The target is the P pilus assembly chaperone PapD from Comamonadaceae.

Target sequence: MRSSLIAIAVAISACTTASATSSISFEADGYLLDVTVGDDSRPSIAALSFGMPGGKQSVVIPMRHIKVEAFDTQQKVLLLRFINPGDSTLPKDFILSVRNDAGVLTIDGKSSSGRFSWGV

Starting nanobody, numbered sequentially along the chain: EVQLVESGGGLVQPGGSLRLSCAASGFIFDLSIMSWVRQAPGKGLEWVATIFPIIGKTDYVDSVKGRFTISRDNAKKSLYLQMNSLRAEDTAVYYCAKFFGLRGNYDYRGQGTLVTVSS

Here is the predicted structure of the unmutated complex.
């Protein structure tokens, strides 16, 4: 279970409709991304929570603004992107690229390399 | 430290071809969005092409579609631009860029390689 200070409880509310069973996460440079995975026979992303450096609380990113370009739990790859629709309560556009336990978050004119956990 | 070193520029006639190369180091190349940008004499930077990691999706400015091909070799940590059917308006300094978004922004770029298309 990742840190209780991340808005996982908010993601749990969103995940009740998606039957989520696990979460996977990225941490780097004060950013925290928690990804909730659906529990049906084909892996899918049910929710995304985003924490910014120095921010008090993570925000839930509406899935309608997320494009999942690749997601394969066997090959341990993830590529997803968020395009902000003009909503100042959401983060700037970002892209998360993951292979195995390494990830790169690209946001706001820079990239942050960090570790990615595929969960237990 | 991030390093990007471009090569392969030169003088070529209209209709000719060139292949640009970029050697990358100091960052996780395999997971990075990479781009080519160019600067024509007296003009600002223009985005040319981008290649995404993992899936290899590519995107191009309209003026080069069908003529230019961006590619990458993760084992060699290298980025390429194959430029065919070159035109005088392609004359520019071409930069390899560590790219960070869908809006044409970049994190870091190299020193560039000059392409001159002239008869």
């Amino acid at each position: 279970m990742r840190s209780s200070l991340i808005a996982i409880a908010v993601a749990i509310s969103a995940c009740t409709t998606a039957s989520a069973t696990s979460s996977i996460s990225f941490e780097a440079d004060g950013y925290l991304l928690d990804v909730t995975v659906g529990d049906d026979s084909r892996p899918s992303i049910a929710a995304l929570s985003f924490g910014m450096p120095g921010g008090k609380q993570s925000v839930v990113i509406p899935m309608r603004h997320i494009k999942v370009e690749a997601f394969d739990t066997q090959q341990k790859v993830l590529l997803l992107r968020f395009i902000n629709p003009g909503d100042s309560t959401l983060p700037k556009d970002f892209i998360l690229s993951v292979r195995n336990d390494a990830g790169v978050l690209t946001i706001d004119g820079k990239s942050s390399s960090g570790r990615f956990s595929w969960g237990v | 430290e991030v390093q990007l070193v471009e090569s392969g520029g030169g003088l070529v006639q209209p209709g000719g071809s060139l292949r640009l190369s970029c050697a990358a180091s100091g960052f996780i190349f395999d997971l990075s969005i990479m781009s080519w940008v160019r600067q024509a004499p007296g003009k600002g930077l223009e985005w040319v092409a981008t290649i995404f990691p993992i899936i290899g999706k590519t995107d191009y400015v309209d003026s080069v579609k069908g003529r230019f091909t961006i590619s990458r070799d993760n084992a060699k940590k290298s980025l390429y631009l194959q430029m065919n059917s070159l035109r005088a308006e392609d004359t520019a300094v071409y930069y390899c860029a560590k790219f960070f978004g869908l809006r044409g922004n970049y994190d870091y770029r190299g020193q560039g390689t000059l392409v001159t298309v002239s008869s």

Every structure here is modeled, and every verdict on binding is a prediction drawn from those models, not a measurement.

## Step 1: L31Y/K98S

Binder L31, in CDR1, makes a backbone hydrogen bond to target S97 and nestles against the target's S97–R99 and A102–V104 strands, while binder K98, in CDR3, hydrogen-bonds to target S111. What does L31Y/K98S do?

Predicted affinity falls sharply, so the start remains the incumbent, the best design so far. No reliable pose emerges. Tyrosine may be too bulky or serine too short.

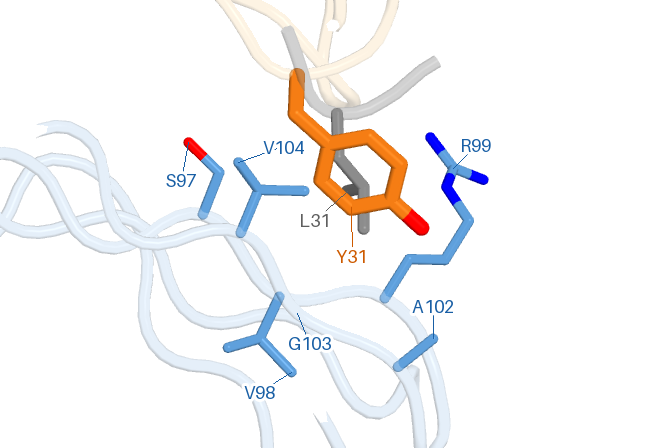
L31Y beside target S97–R99 and A102–V104, with the old side chain gray, the new one orange and target residues blue. In every panel, a dashed line is a polar contact in that particular model; the text counts only contacts that most of the models share.

## Step 2: F100R

In CDR3, F100 rests on target T106. How does F100R fare?

The calculation disfavors it, and phenylalanine stays. The binder cannot be placed with confidence, perhaps because a charge suits this spot less than a nonpolar group.

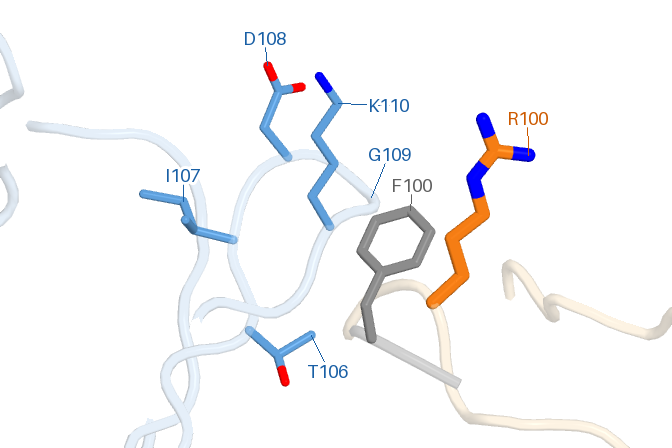
F100R beside target T106–K110.

## Step 3: F99P/Y106V

CDR3 residues F99 and Y106 only graze target T106 and G109, respectively. Does F99P/Y106V matter?

Predicted binding is essentially unchanged, and the incumbent stands. Proline still grazes target T106 and valine makes no lasting contact, suggesting that neither aromatic ring contributes much.

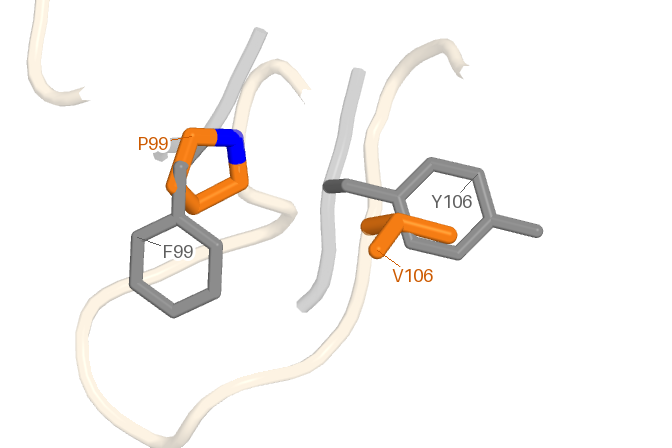
F99P/Y106V, with no target residue near enough to draw.

## Step 4: K98L/G101A

Binder K98 bonds to target S111, whereas G101, also in CDR3, has no steady partner. What follows from K98L/G101A?

The pair is expected to hurt badly and is dropped. There is no dependable pose. Leucine cannot make lysine's side-chain hydrogen bond, and alanine may restrict the loop.

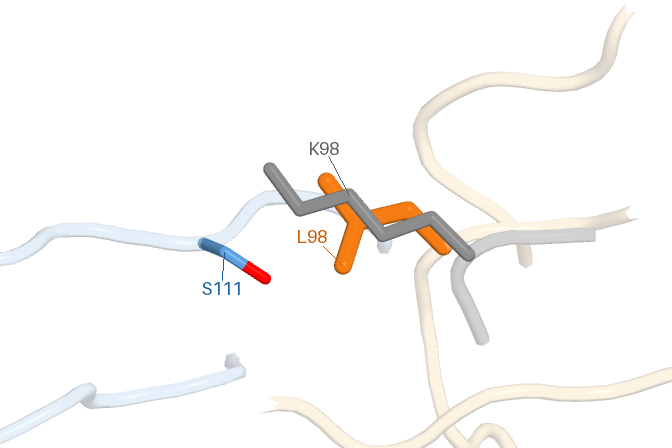
K98L beside target S111.

## Step 5: F100L

What if binder F100, lying against target T106, undergoes the change F100L?

Predicted affinity rises, making this the incumbent. Leucine contacts target G109, K110 and S111 and forms a backbone-to-backbone hydrogen bond with that glycine, which binder N105 now touches too. A smaller nonpolar side chain probably lets the loop settle closer.

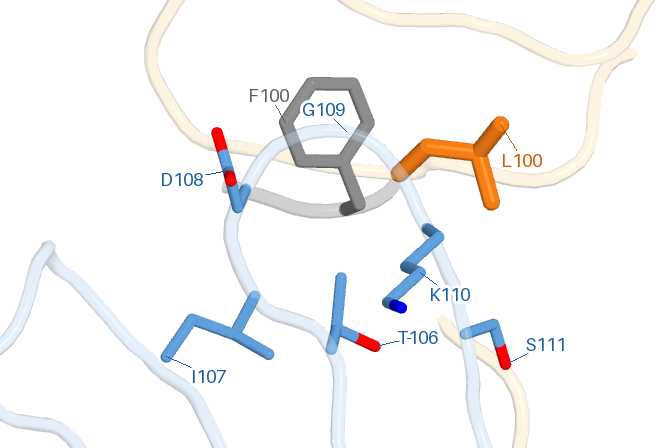
F100L beside target T106–S111.

## Step 6: P53Q

In CDR2, P53 lightly brushes target L79 and S97. How is P53Q received?

It comes out far behind in the prediction and is discarded. No convincing pose is found. Such light contacts explain little, so proline may matter for loop shape.

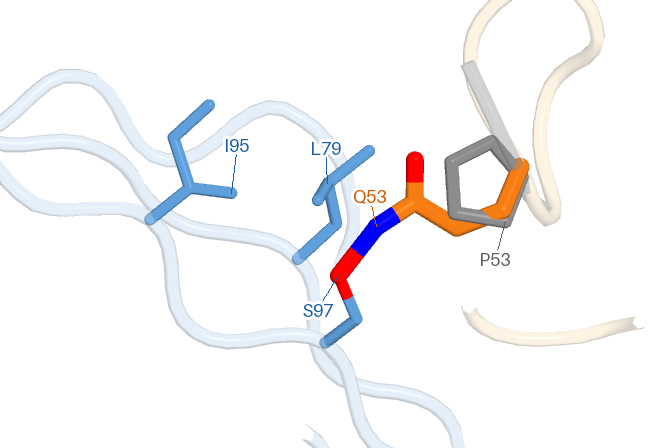
P53Q beside target L79, I95 and S97.

## Step 7: D30Y/L100T

D30 in CDR1 has no stable contact, while binder L100 lies along target G109–S111. What comes of D30Y/L100T?

The calculation strongly disfavors the pair, and neither change is kept. The pose is uncertain. Polar, short threonine may replace leucine poorly, though tyrosine could also be responsible.

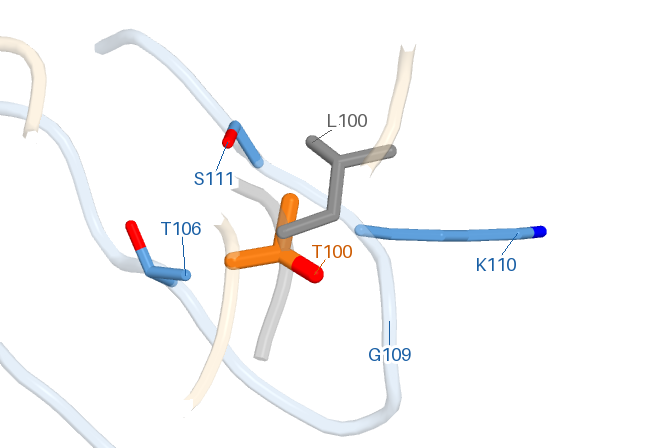
L100T beside target T106 and G109–S111.

## Step 8: I55V/F99V

I55 in CDR2 presses on target E69 and L79, and binder F99 skims target I95 and T106. Where does I55V/F99V land?

It comes out ahead in the prediction and becomes the incumbent. Both valines touch only lightly, but binder F52 gains target R81, binder I54 gains target V77, and binder R103 hydrogen-bonds to the backbone of target N84. Binder L100 and L102 lose target K110 and D93, respectively. The smaller side chains may together let their neighbors seat better.

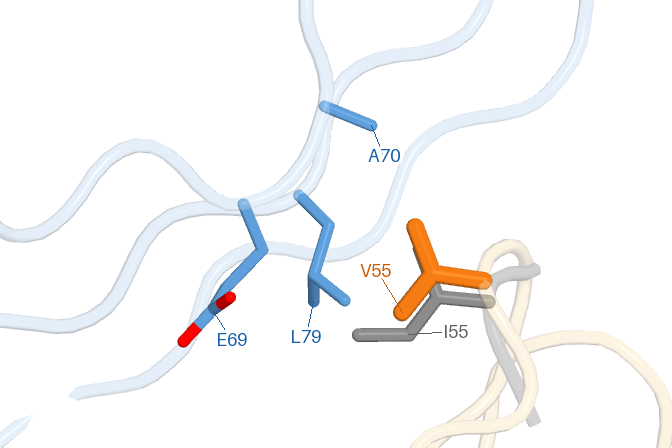
I55V beside target E69, A70 and L79.

## Step 9: P53Y/I54E

Binder P53 brushes target L79 and S97, and its neighbor I54 leans on target V77 and S97. What is the effect of P53Y/I54E?

It is predicted to impair binding severely, and the incumbent holds. Modeling yields no trustworthy pose. Losing proline's rigidity or putting a charge beside a nonpolar valine could each account for this.

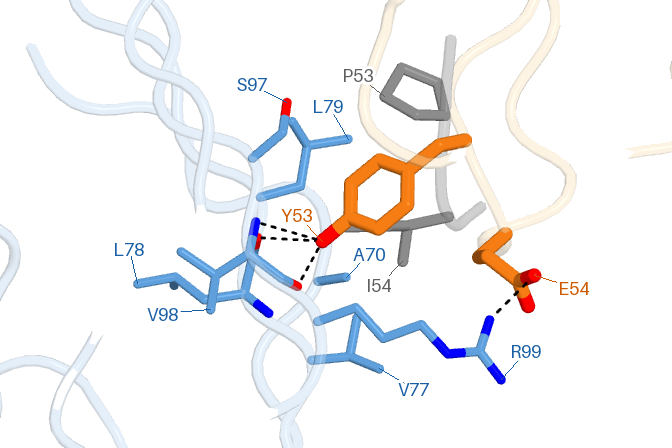
P53Y/I54E beside target A70, V77–L79 and S97–R99.

## Step 10: L31I/P53T

With binder L31 on the target's S97–R99 and A102–V104 strands and binder P53 just reaching target L79 and S97, how does L31I/P53T do?

Predicted affinity falls steeply, so both changes are set aside. The binder finds no clear placement. Both new residues branch near the backbone, which might distort either loop.

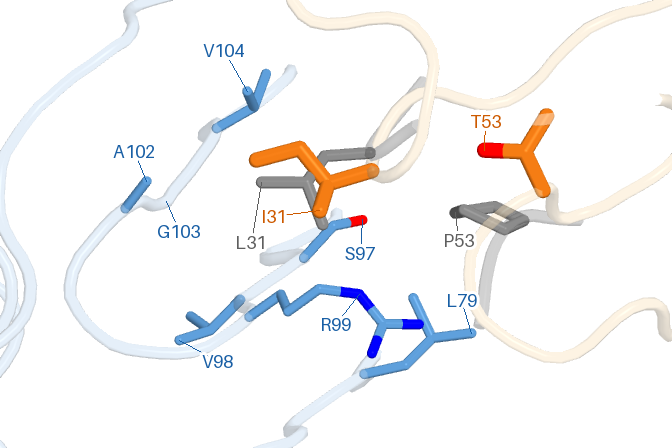
L31I/P53T beside target L79, S97–R99 and A102–V104.

## Step 11: F52I/I54L

In CDR2, F52 meets target R81, and I54 meets target V77 and S97. What happens with F52I/I54L?

The pair is expected to hurt and is not retained. Binder I52 merely grazes target L79, while binder L54 touches target V77 and R99. The hydrogen bond to target N84 disappears. A flat ring may suit the target's arginine better, but its role is not isolated.

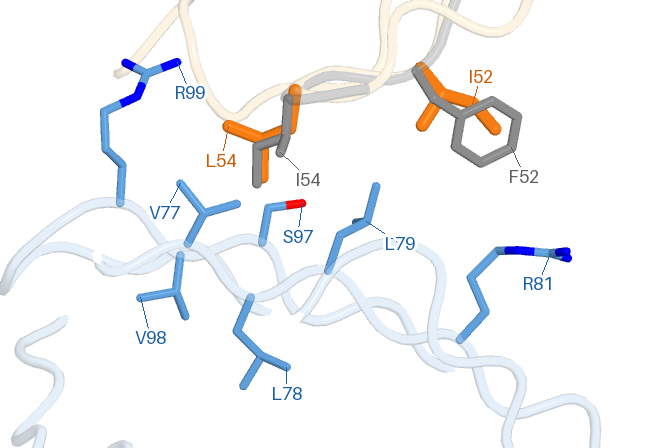
F52I/I54L beside target V77–L79, R81 and S97–R99.

## Step 12: L31Q

Binder L31 bonds to target S97 and covers the surrounding strands. What does L31Q do alone?

It is heavily disfavored by the calculation, and leucine stays. The pose shifts: glutamine lies against target V104 and S113, with a backbone hydrogen bond to target S111, and binder I28 and I54 lose target V104 and V77, respectively. A polar amide probably cannot anchor CDR1 where leucine does.

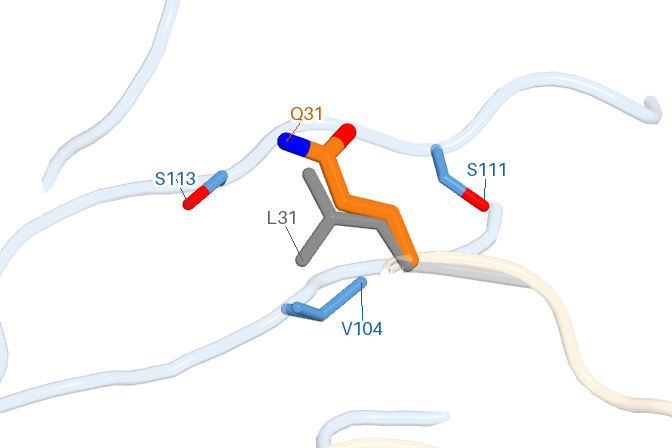
L31Q beside target V104, S111 and S113, with the old binder laid onto the new pose.

## Step 13: I33P/V99G

I33 in CDR1 sits on target I95, and binder V99 skims target T106. How does I33P/V99G compare?

It comes out behind in the prediction, leaving the incumbent in place. Proline contacts target T106 instead, and glycine has no steady partner. Binder F52 and L100 pick up target I95, but the leucine loses target G109. Altered backbone flexibility may be rearranging the loops.

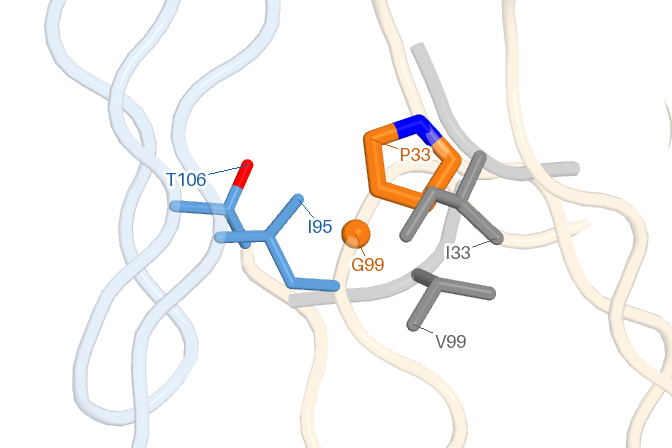
I33P/V99G beside target I95 and T106.

## Step 14: L31F/L102I

Binder L31 occupies its patch around target S97 and V104, while L102 in CDR3 touches target R81, I83 and I95. What does L31F/L102I bring?

Predicted affinity falls a long way, and the pair is rejected. Both new residues keep the same partners, yet binder L100 loses its packing and hydrogen bond with target G109. The new shapes may displace CDR3.

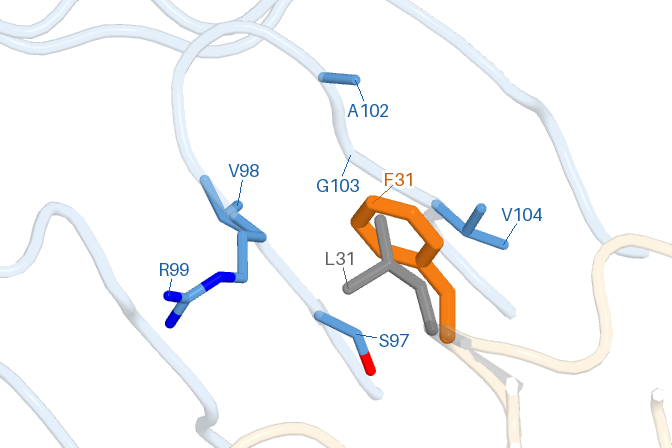
L31F beside target S97–R99 and A102–V104.

## Step 15: I33L

Binder I33 rests against target I95. Does I33L make a difference?

It is predicted to improve binding and takes over as incumbent. Leucine keeps that contact and binder P53 settles onto target L79, although the hydrogen bonds to target S111 and G109 are lost. Better nonpolar fit may outweigh them.

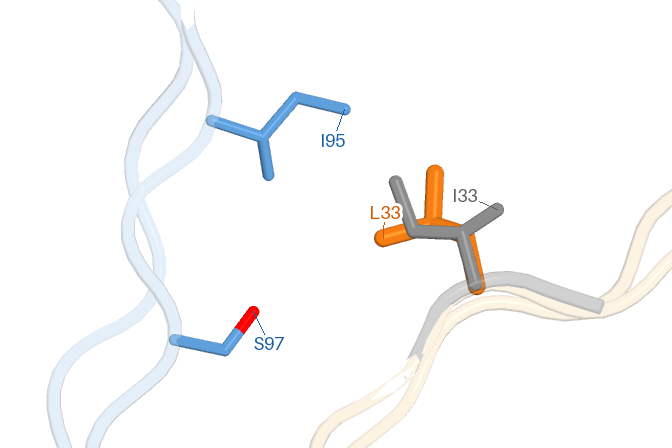
I33L beside target I95 and S97.

## Step 16: I54V

Given that binder I54 leans on target V77, what does I54V do?

The calculation disfavors it, so isoleucine remains. Valine still reaches target V77, but binder P53 no longer presses on target L79. The extra carbon may help seat CDR2.

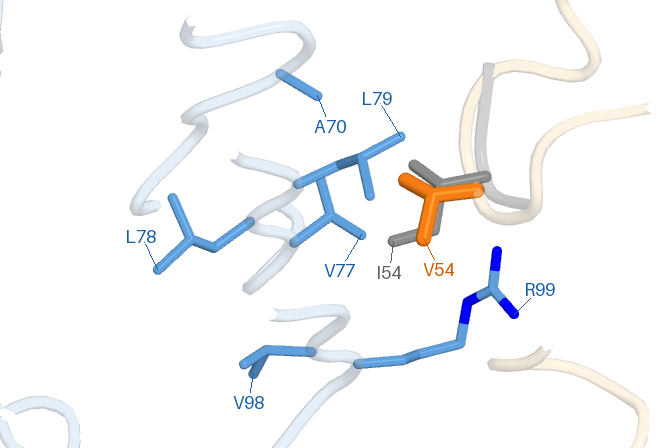
I54V beside target A70, V77–L79, V98 and R99.

## Step 17: L31Q/L100Q

Binder L31 spans the strands bearing target S97 and V104, and binder L100 touches target G109. How does L31Q/L100Q turn out?

It is expected to hurt greatly and is dropped. No credible pose results. L31Q alone is already very costly in the prediction, so the share due to L100Q is unknown.

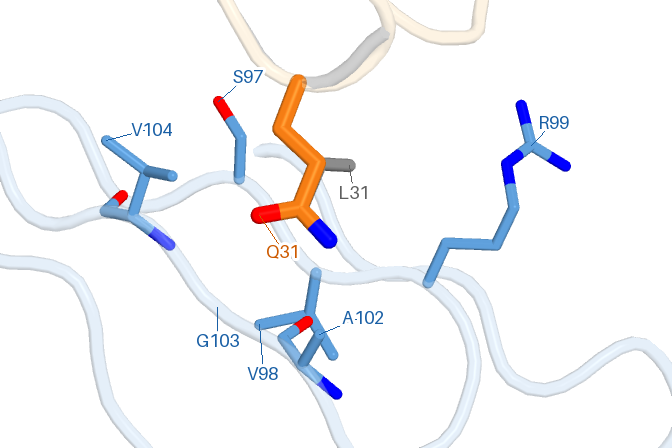
L31Q beside target S97–R99 and A102–V104, with the variant laid onto the earlier design's pose.

## Step 18: V99L

Binder V99 scarcely reaches target T106. What about V99L?

It comes out far behind in the prediction, and valine stays. Leucine grazes target T106 and S111, and binder P53 loses its packing against target L79. These contacts hardly explain so large an effect.

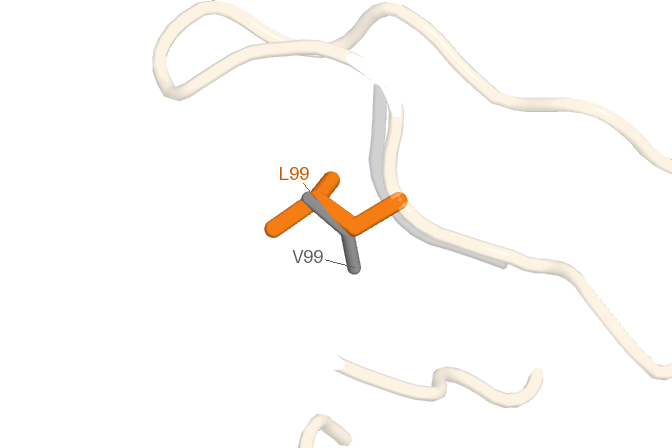
V99L, with no target residue near enough to draw.

## What does this target want from a binder?

The best design overall carries I33L/I55V/F99V/F100L. Its predicted binding is far better than the start's, and its interface is modeled with confidence.

Final sequence: EVQLVESGGGLVQPGGSLRLSCAASGFIFDLSLMSWVRQAPGKGLEWVATIFPIVGKTDYVDSVKGRFTISRDNAKKSLYLQMNSLRAEDTAVYYCAKVLGLRGNYDYRGQGTLVTVSS

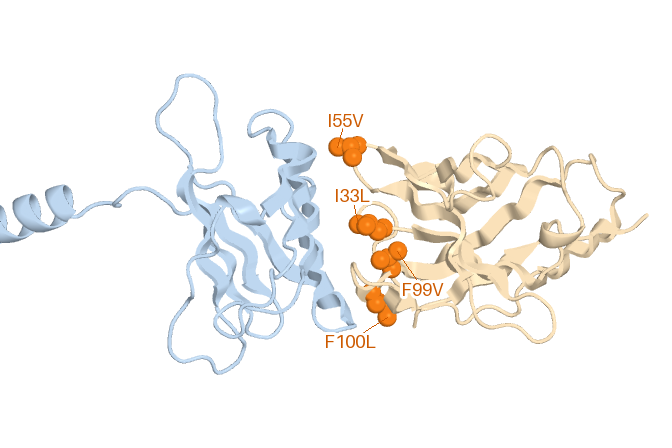
The final complex, with the target pale blue, the binder pale orange and side chains that differ from the start as orange spheres.

The predictions favor closely fitted nonpolar side chains on the target's strands. In CDR1, that means L31 across target S97–R99 and A102–V104, and L33 on target I95. In CDR2, they favor aromatic F52 on target L79 and R81, rigid P53 on target L79, and I54 on target V77. In CDR3, they favor L100 at target G109 and retain L102 against target R81, I83 and I95. Valines at binder positions 55 and 99 are favored as a pair.

Binder K57 and R103 form salt bridges with target E69 and D93, respectively, though the lysine also lies near positively charged target R81 and neither position is varied.

The calculations argue against glutamine at binder position 31, arginine at 100, leucine at 99, shortening I54 and replacing P53. Every variant lacking binder L31 or K98 also fares much worse in the prediction, although most carry a second change.